# Design review: a nanobody against the Sporolactobacillus DUF2922 domain-containing protein

Target sequence: MKRLNLVFLNQQGKSVTLTLNDPVEPADPAAIKAAMAEIVTQNVFISTGGELTQAKSARISENITTPISIA

Starting nanobody, numbered sequentially along the chain: QVQLQESGGGLVQPGGSLTLSCAASGYTDSIAVMGWFRQAPGKENEGVAAIYIKYGAITYADSVKGRFTISRDNAKDTVYLRMNSLKPEDTAIYYCASHDRNSKRRGTYDYWGQGTQVTVSS

Modelled complex:
């Protein structure tokens, strides 16, 4: 399962990550940047370090598990 | 203009699971973010998980990552918190909260539910 990780900074300089499952591919950097800007504008999250201040980075990640049979 | 009602709290043993629900009613089209908070006795209110409705973007407090899952039923304006591997430290009143996209207040939630008690104890 692929996840799009949107990384922001808060007022204390700590990273806050929002995750979307099954992102649209291929990635559209302009659309991702626009979405992150909108999220900063709404600026309401569970961060204990204050409001989100800026978008920092975005990345797609995927966990791959390969079972090894021992039967 | 938005009402939030939590349900699903209760008593559970350590290692157990619960799923909390938060049903939103009223002018729910304006909701931009829904989140779960908790307050244990003698402690400050703590953010647990939140979902940004338009994009489905999700975040968790570090203390619950890997154990709790927030999800949303788009058709029912309902947000869930599935809590697995529960610990005594998770004991708290859990609150659902929402933020309207048109709110003048930034960085805060506009509407709060009444809370549902979760107790993790032998």
């Amino acid at each position: 399962m692929k996840r799009l990780n949107l990384v922001f900074l808060n007022q204390q300089g700590k990273s806050v990550t929002l995750t979307l499952n099954d992102p649209v591919e291929p990635a559209d950097p302009a659309a991702i940047k626009a979405a992150m800007a909108e999220i900063v504008t709404q600026n309401v999250f569970i961060s204990t370090g204050g409001e989100l201040t800026q978008a920092k980075s975005a990345r797609i990640s995927e966990n791959i598990t390969t079972p090894i049979s021992i039967a | 203009q938005v009402q939030l009602q939590e349900s699903g709290g209760g008593l559970v043993q350590p290692g157990g699971s619960l799923t909390l629900s938060c049903a939103a009613s009223g002018y729910t089209d304006s909701i931009a973010v829904m989140g779960w908070f908790r307050q244990a006795p003698g402690k400050e209110n703590e953010g647990v998980a939140a979902i940004y409705i338009k994009y489905g973007a999700i975040t968790y407090a570090d203390s619950v990552k890997g154990r709790f899952t927030i999800s949303r039923d788009n058709a029912k304006d309902t947000v869930y918190l599935r809590m697995n591997s529960l610990k005594p430290e998770d004991t708290a009143i859990y609150y659902c909260a929402s933020h309207d996209r048109n709110s003048k207040r930034r960085g805060t939630y506009d509407y709060w539910g009444q809370g549902t008690q979760v107790t993790v104890s032998s």

All structures here are predictions, and every effect on binding comes from a computed interface score rather than an experiment.

## Trial 1

The binder receives Val33Ser in CDR1, Tyr52Ile in CDR2 and His99Arg in CDR3. Val33 and His99 rest against target Val44, while Tyr52 hydrogen-bonds to target Glu38 and touches Ile39 and Gln42.

The swaps are predicted to strengthen binding greatly, and this becomes the working design. In a shifted pose, Ser33 and Arg99 hydrogen-bond to the target backbone at Val44 and Asn43, respectively. Ile52 meets target Leu18, Ile39, Val44 and Phe45, and Arg99 lies against Val44 and Ile46. Hydrophobic packing bordered by backbone bonds plausibly explains the gain, though no swap is isolated.

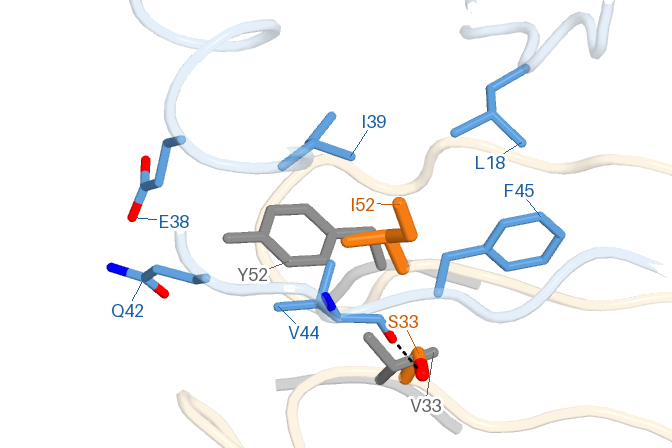
Tyr52Ile and Val33Ser near target Leu18, Ile39, Val44 and Phe45, with old side chains gray, new ones orange and target residues blue. These views use one predicted model apiece and draw its polar contacts as dashes; the description keeps to bonds found in a majority of the models.

## Trial 2

Asn102Ile and Gly107Tyr alter CDR3 residues whose backbones hydrogen-bond to target Gln42 and Glu51, respectively.

The pair is inferior by the score and is dropped. Ile102 keeps its backbone bond, while Tyr107 trades target Glu51 for Gln11 and Gly50. The added contacts may not repay the loss of glycine's flexibility.

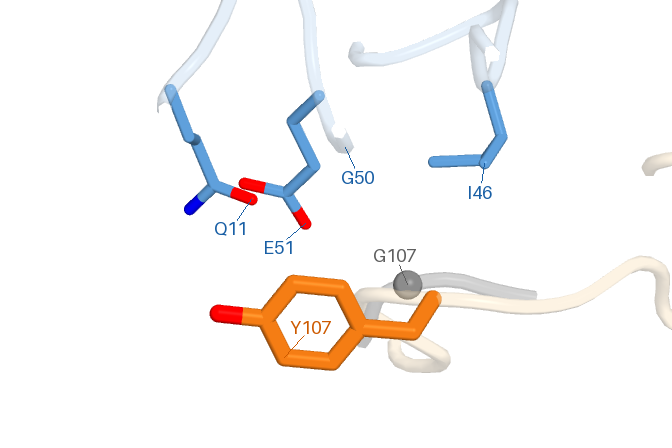
Gly107Tyr beside target Gln11, Gly50 and Glu51.

## Trial 3

The swaps are Ala57Ile and Thr108Leu. Binder Ala57 sits against target Leu18 and Leu20, and Thr108 grazes target Ile46.

A large predicted loss rules them out. No reliable pose emerges, so crowding of the target strand by the larger Ile57 is only a guess.

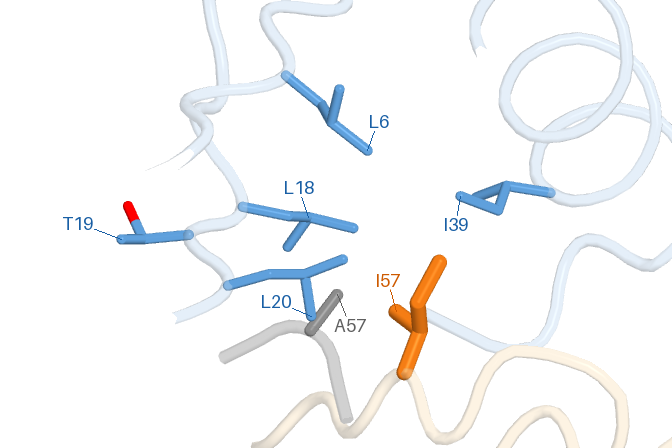
Ala57Ile facing target Leu18, Thr19 and Leu20.

## Trial 4

Ser33Leu, Arg99Ser and Asn102Met replace residues that hydrogen-bond to the target backbone at Val44, Asn43 and Gln42, respectively.

They are predicted to destabilize the complex severely and are discarded. The binder cannot be placed with confidence. Removing both the serine hydroxyl and the arginine's reach may undo its grip on this target loop.

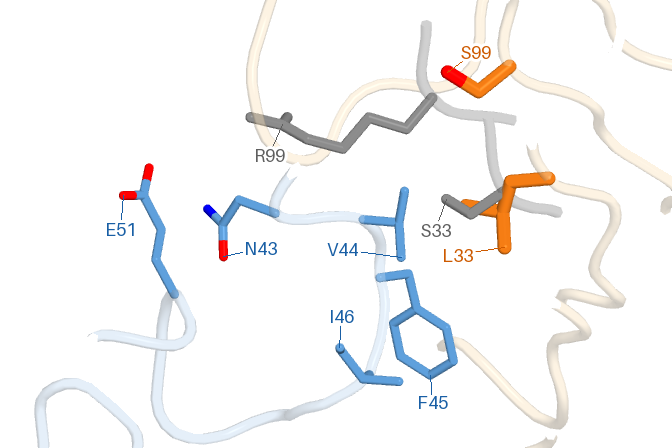
Arg99Ser and Ser33Leu around target Asn43, Val44 and Ile46.

## Trial 5

Lys54Arg accompanies Tyr109Arg. Binder Lys54 packs against target Glu38 and forms a salt bridge with it, while Tyr109 touches target Ile46 and hydrogen-bonds to its backbone.

Predicted binding weakens sharply, so the working design stands. Arg54 retains the salt bridge without the packing, and Arg109 only brushes target Ile46. Either loss could matter, and their effects cannot be separated.

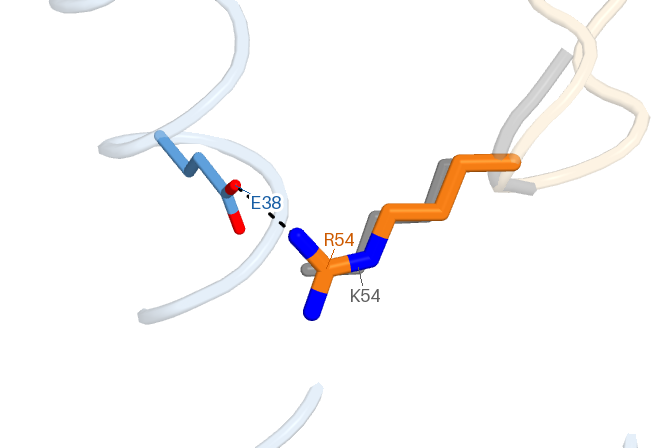
Lys54Arg opposite target Glu38.

## Trial 6

Arg106Leu and Tyr109His change CDR3, where Arg106 pairs with target Glu51 and Tyr109 contacts target Ile46.

The result is a predicted loss, and neither swap stays. Leu106 cannot form the salt bridge, and His109 keeps the packing without the hydrogen bond. Binder Arg99 picks up target Glu51, apparently without compensating fully.

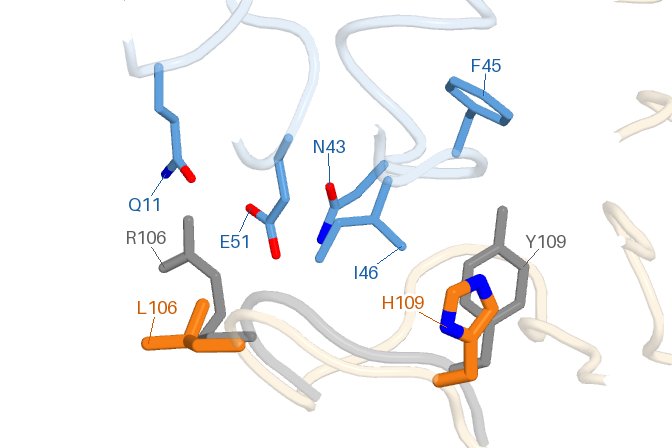
Tyr109His and Arg106Leu near target Ile46 and Glu51.

## Trial 7

Ser33His and Arg99Gly replace the binder's hydrogen-bond partners for the backbone of target Val44 and Asn43.

The variant is far inferior by the score and is set aside. The pose shifts, His33 merely leans on target Val44, and Gly99 makes no lasting contact. Binder Ile52 also loses target Phase45, suggesting that the replaced side chains help position the hydrophobic contacts.

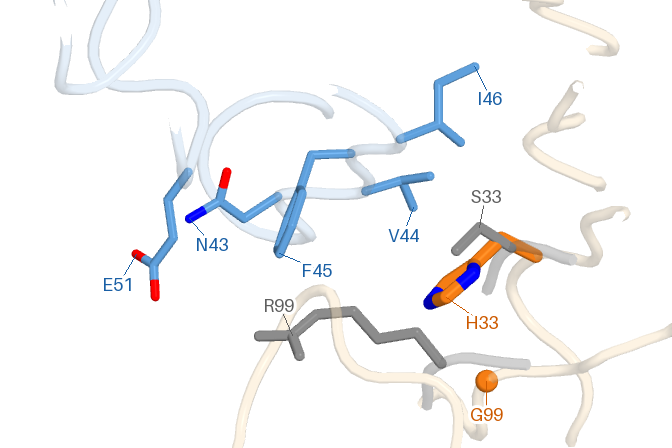
Arg99Gly and Ser33His alongside target Asn43, Val44 and Phe45.

## Trial 8

This trial combines Ser33Met, Asn102Lys and Lys104Arg. Ser33 and Asn102 bond to the backbone of target Val44 and Gln42, while Lys104 has no steady partner.

The set is predicted to diminish binding greatly and is rejected. Met33 touches target Val44 without a hydrogen bond, Lys102 and Arg104 stay unengaged, and binder Ala32, Ile52 and Arg99 each lose packing. Bulk at position 33 may push the target loop away.

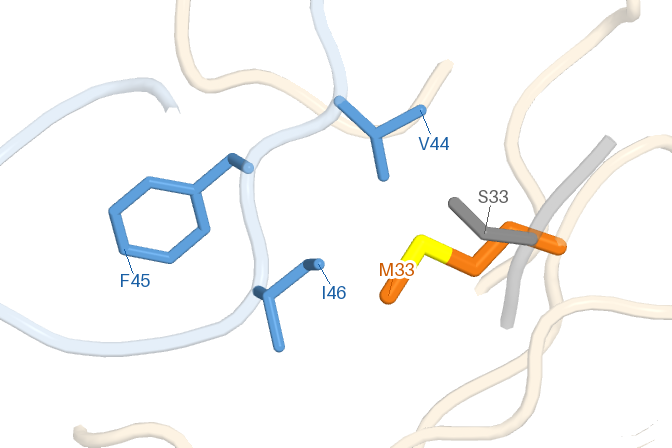
Ser33Met beside target Val44, Phe45 and Ile46.

## Trial 9

The swaps are Arg99His and Arg106Tyr. Arg99 contacts target Asn43, Val44 and Ile46, and Arg106 forms a salt bridge with target Glu51.

They are predicted to weaken binding and are not kept. His99 preserves those three partners, and Tyr106 reaches target Gln11 and Glu51. With contacts still plentiful, lost positive charge near that glutamate is a possible cause.

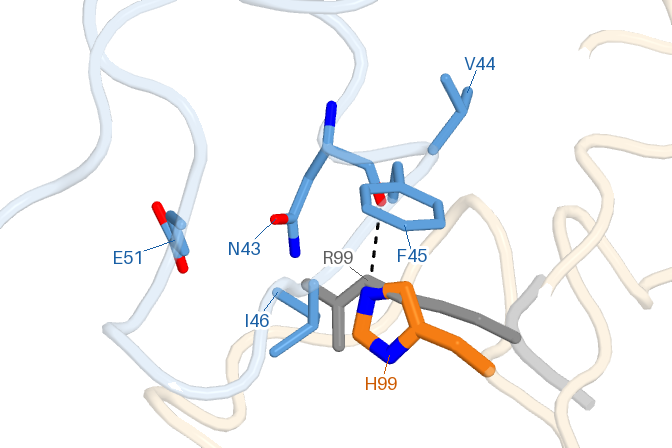
Arg99His near target Asn43, Val44, Ile46 and Glu51.

## Trial 10

Ala32Glu, Lys54Gly and Arg106Tyr span all three CDRs. Ala32 touches target Val44, while Lys54 and Arg106 pair with target Glu38 and Glu51.

A large predicted loss leaves the working design unchanged. There is no trustworthy pose to interpret, but removing salt bridges while placing a carboxylate beside a valine is probably costly.

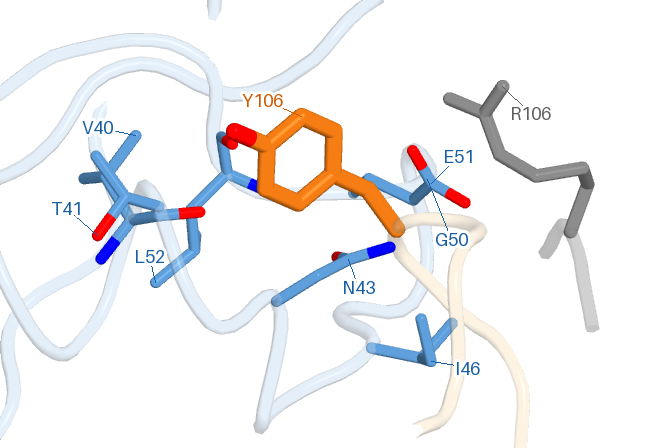
Arg106Tyr, with the variant laid onto the earlier pose, near target Thr41, Asn43 and Glu51.

## Trial 11

Ile58Leu comes with Tyr109Glu. Binder Ile58 shares a backbone hydrogen bond with target Thr19, and Tyr109 bonds to and packs against target Ile46.

Inferior by the score, the pair is dropped. Leu58 keeps its backbone bond, whereas Glu109 retains only packing, so position 109 is the likelier source.

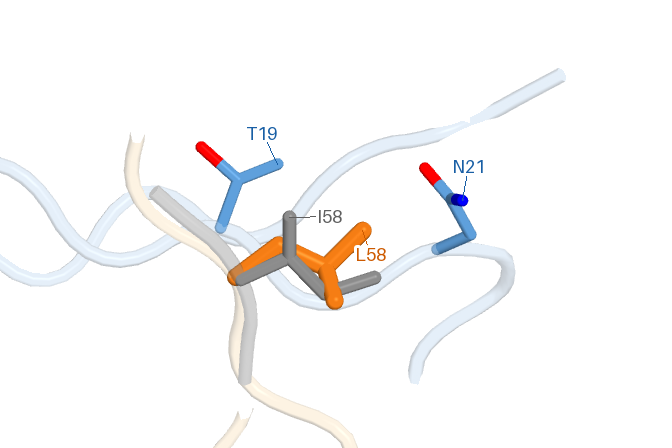
Ile58Leu beside target Thr19 and Asn21.

## Trial 12

Arg101Lys and Asn102Leu alter CDR3 beside target Gln42, which Arg101 skims and Asn102 holds through a backbone bond.

Predicted binding is about unchanged, and the working design stays. Neither new residue keeps steady contact, suggesting that this backbone bond is dispensable.

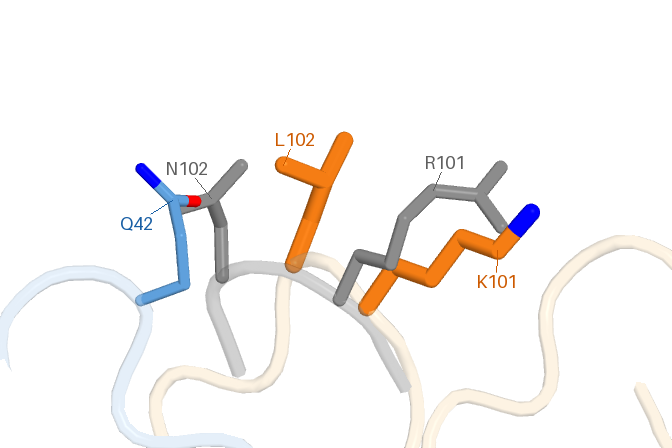
Asn102Leu and Arg101Lys near target Gln42.

## Trial 13

Thr59Lys joins Asn102Gln. In CDR2, Thr59 hydrogen-bonds to the backbone of target Thr17 and touches Leu18 and Phase45. Binder Asn102 bonds to target Gln42.

The pair is predicted to boost binding and enters the working design. Lys59 loses the hydrogen bond but keeps the packing, presumably through its long hydrocarbon stem. Gln102 keeps its bond and adds packing against target Gln42. These modest changes do not clearly explain the gain.

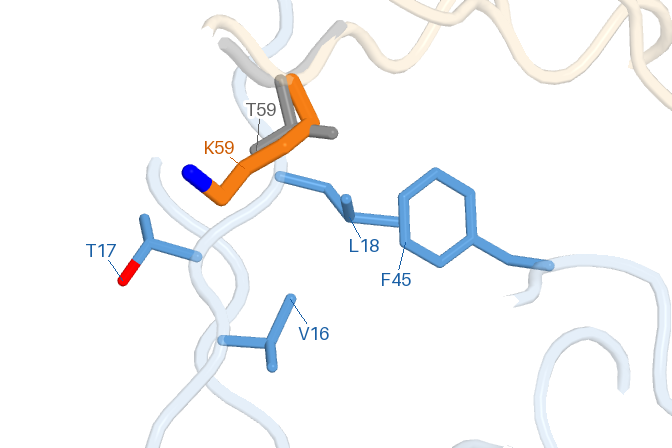
Thr59Lys among target Val16, Thr17, Leu18 and Phe45.

## Trial 14

The swaps are Gln102Tyr and Tyr109Arg. Gln102 bonds to and rests against target Gln42, while Tyr109 at this stage only packs against target Ile46.

They are predicted to stabilize the complex and are carried forward. Tyr102 has no steady partner, but Arg109 hydrogen-bonds to the backbone of target Gln42 and Asn43. Binder Ser33 gains a bond to the backbone of target Ile46, and framework Phe37 meets target Ile46 and Ser47. Arginine suits backbone carbonyls, yet it lacks these bonds in trial 5, so its value probably depends on the surrounding sequence.

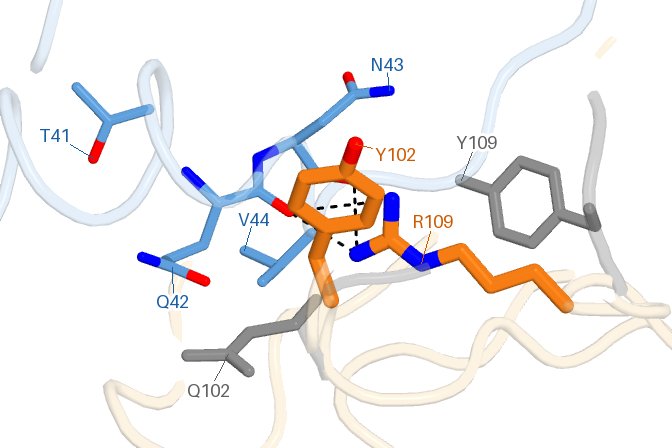
Tyr109Arg and Gln102Tyr, with the old binder laid onto the new pose, near target Gln42 and Asn43.

## Trial 15

Tyr55Asn is paired with Ala97Phe. Binder Tyr55 covers Ala35, Glu38 and Ile39 on the target helix and hydrogen-bonds to Glu38. Ala97 scarcely reaches target Ile46.

The predicted loss is large, and both are discarded. Phe97 packs against target Ile46, but Asn55 only brushes the target, and binder Ser33, Phe37 and Arg99 each lose a contact. Uncovering the helix and crowding the loop may both contribute.

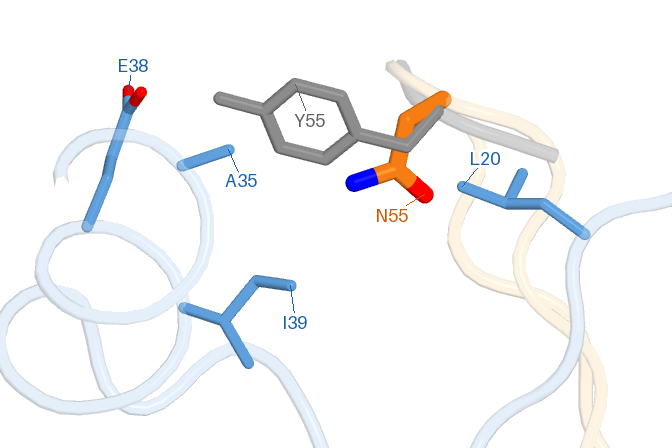
Tyr55Asn facing target Ala35, Glu38 and Ile39.

## Trial 16

Gly56Trp, Tyr102Arg and Arg109Leu come together. Gly56 grazes target Thr19 and Leu20, Tyr102 is unengaged, and Arg109 bonds to the backbone of target Gln42 and Asn43.

The swaps are predicted to weaken binding greatly and are not adopted. Trp56 and Arg102 contact little or nothing, Leu109 touches target Val44, and the pose shifts, moving binder Ser33 from target Val44 and Ile46 to Gln42. Lost arginine bonds or tryptophan's bulk could be responsible.

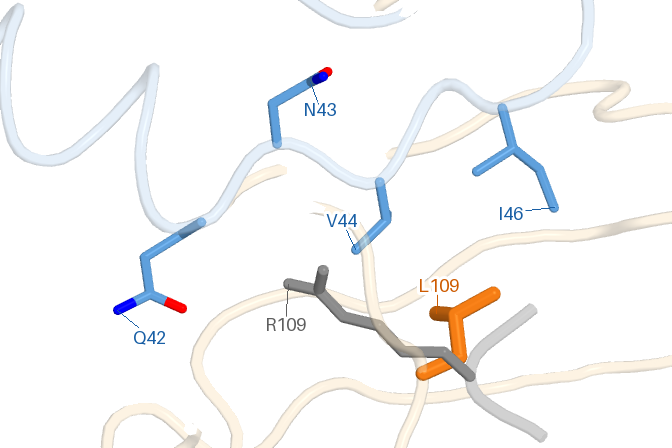
Arg109Leu near target Gln42, Asn43 and Val44.

## What the predictions favor

The best design comes from trial 14 and is far superior to the start by the score. Its interface is confidently predicted, and it carries Val33Ser, Tyr52Ile, Thr59Lys, His99Arg, Asn102Tyr and Tyr109Arg.

Final sequence: QVQLQESGGGLVQPGGSLTLSCAASGYTDSIASMGWFRQAPGKENEGVAAIIIKYGAIKYADSVKGRFTISRDNAKDTVYLRMNSLKPEDTAIYYCASRDRYSKRRGTRDYWGQGTQVTVSS

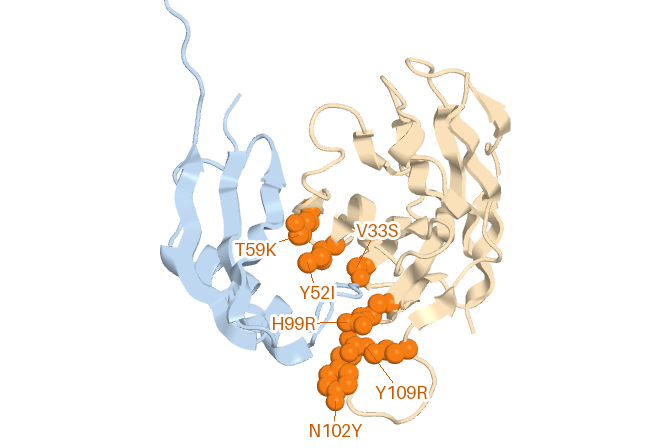
The final complex, with the target pale blue, the binder pale orange and side chains that differ from the start as orange spheres.

The predictions favor hydrogen bonds to the target backbone from Gln42 to Ile46, supplied by a small polar Ser33 and the long donors Arg99 and, in this setting, Arg109. They also favor nonpolar packing from binder Ala32, Ala50, Ile52, Ala57 and the stem of Lys59 across target Leu18, Ile39, Val44 and Phe45. Framework Phe37 and Trp112 extend that coverage to target Thr48.

At the edges, the favored binder offers aromatic Tyr55 to the target helix, positive Lys54 and Arg99 to target Glu38 and Glu51, and the Ile58 backbone to target Thr19. Binder position 102 appears tolerant.

Because the swaps come in groups, the cautions are inferences: avoid bulk at binder positions 33, 56, 57 and 97, short side chains at 55 and 99, and loss of positive charge near the target's glutamates.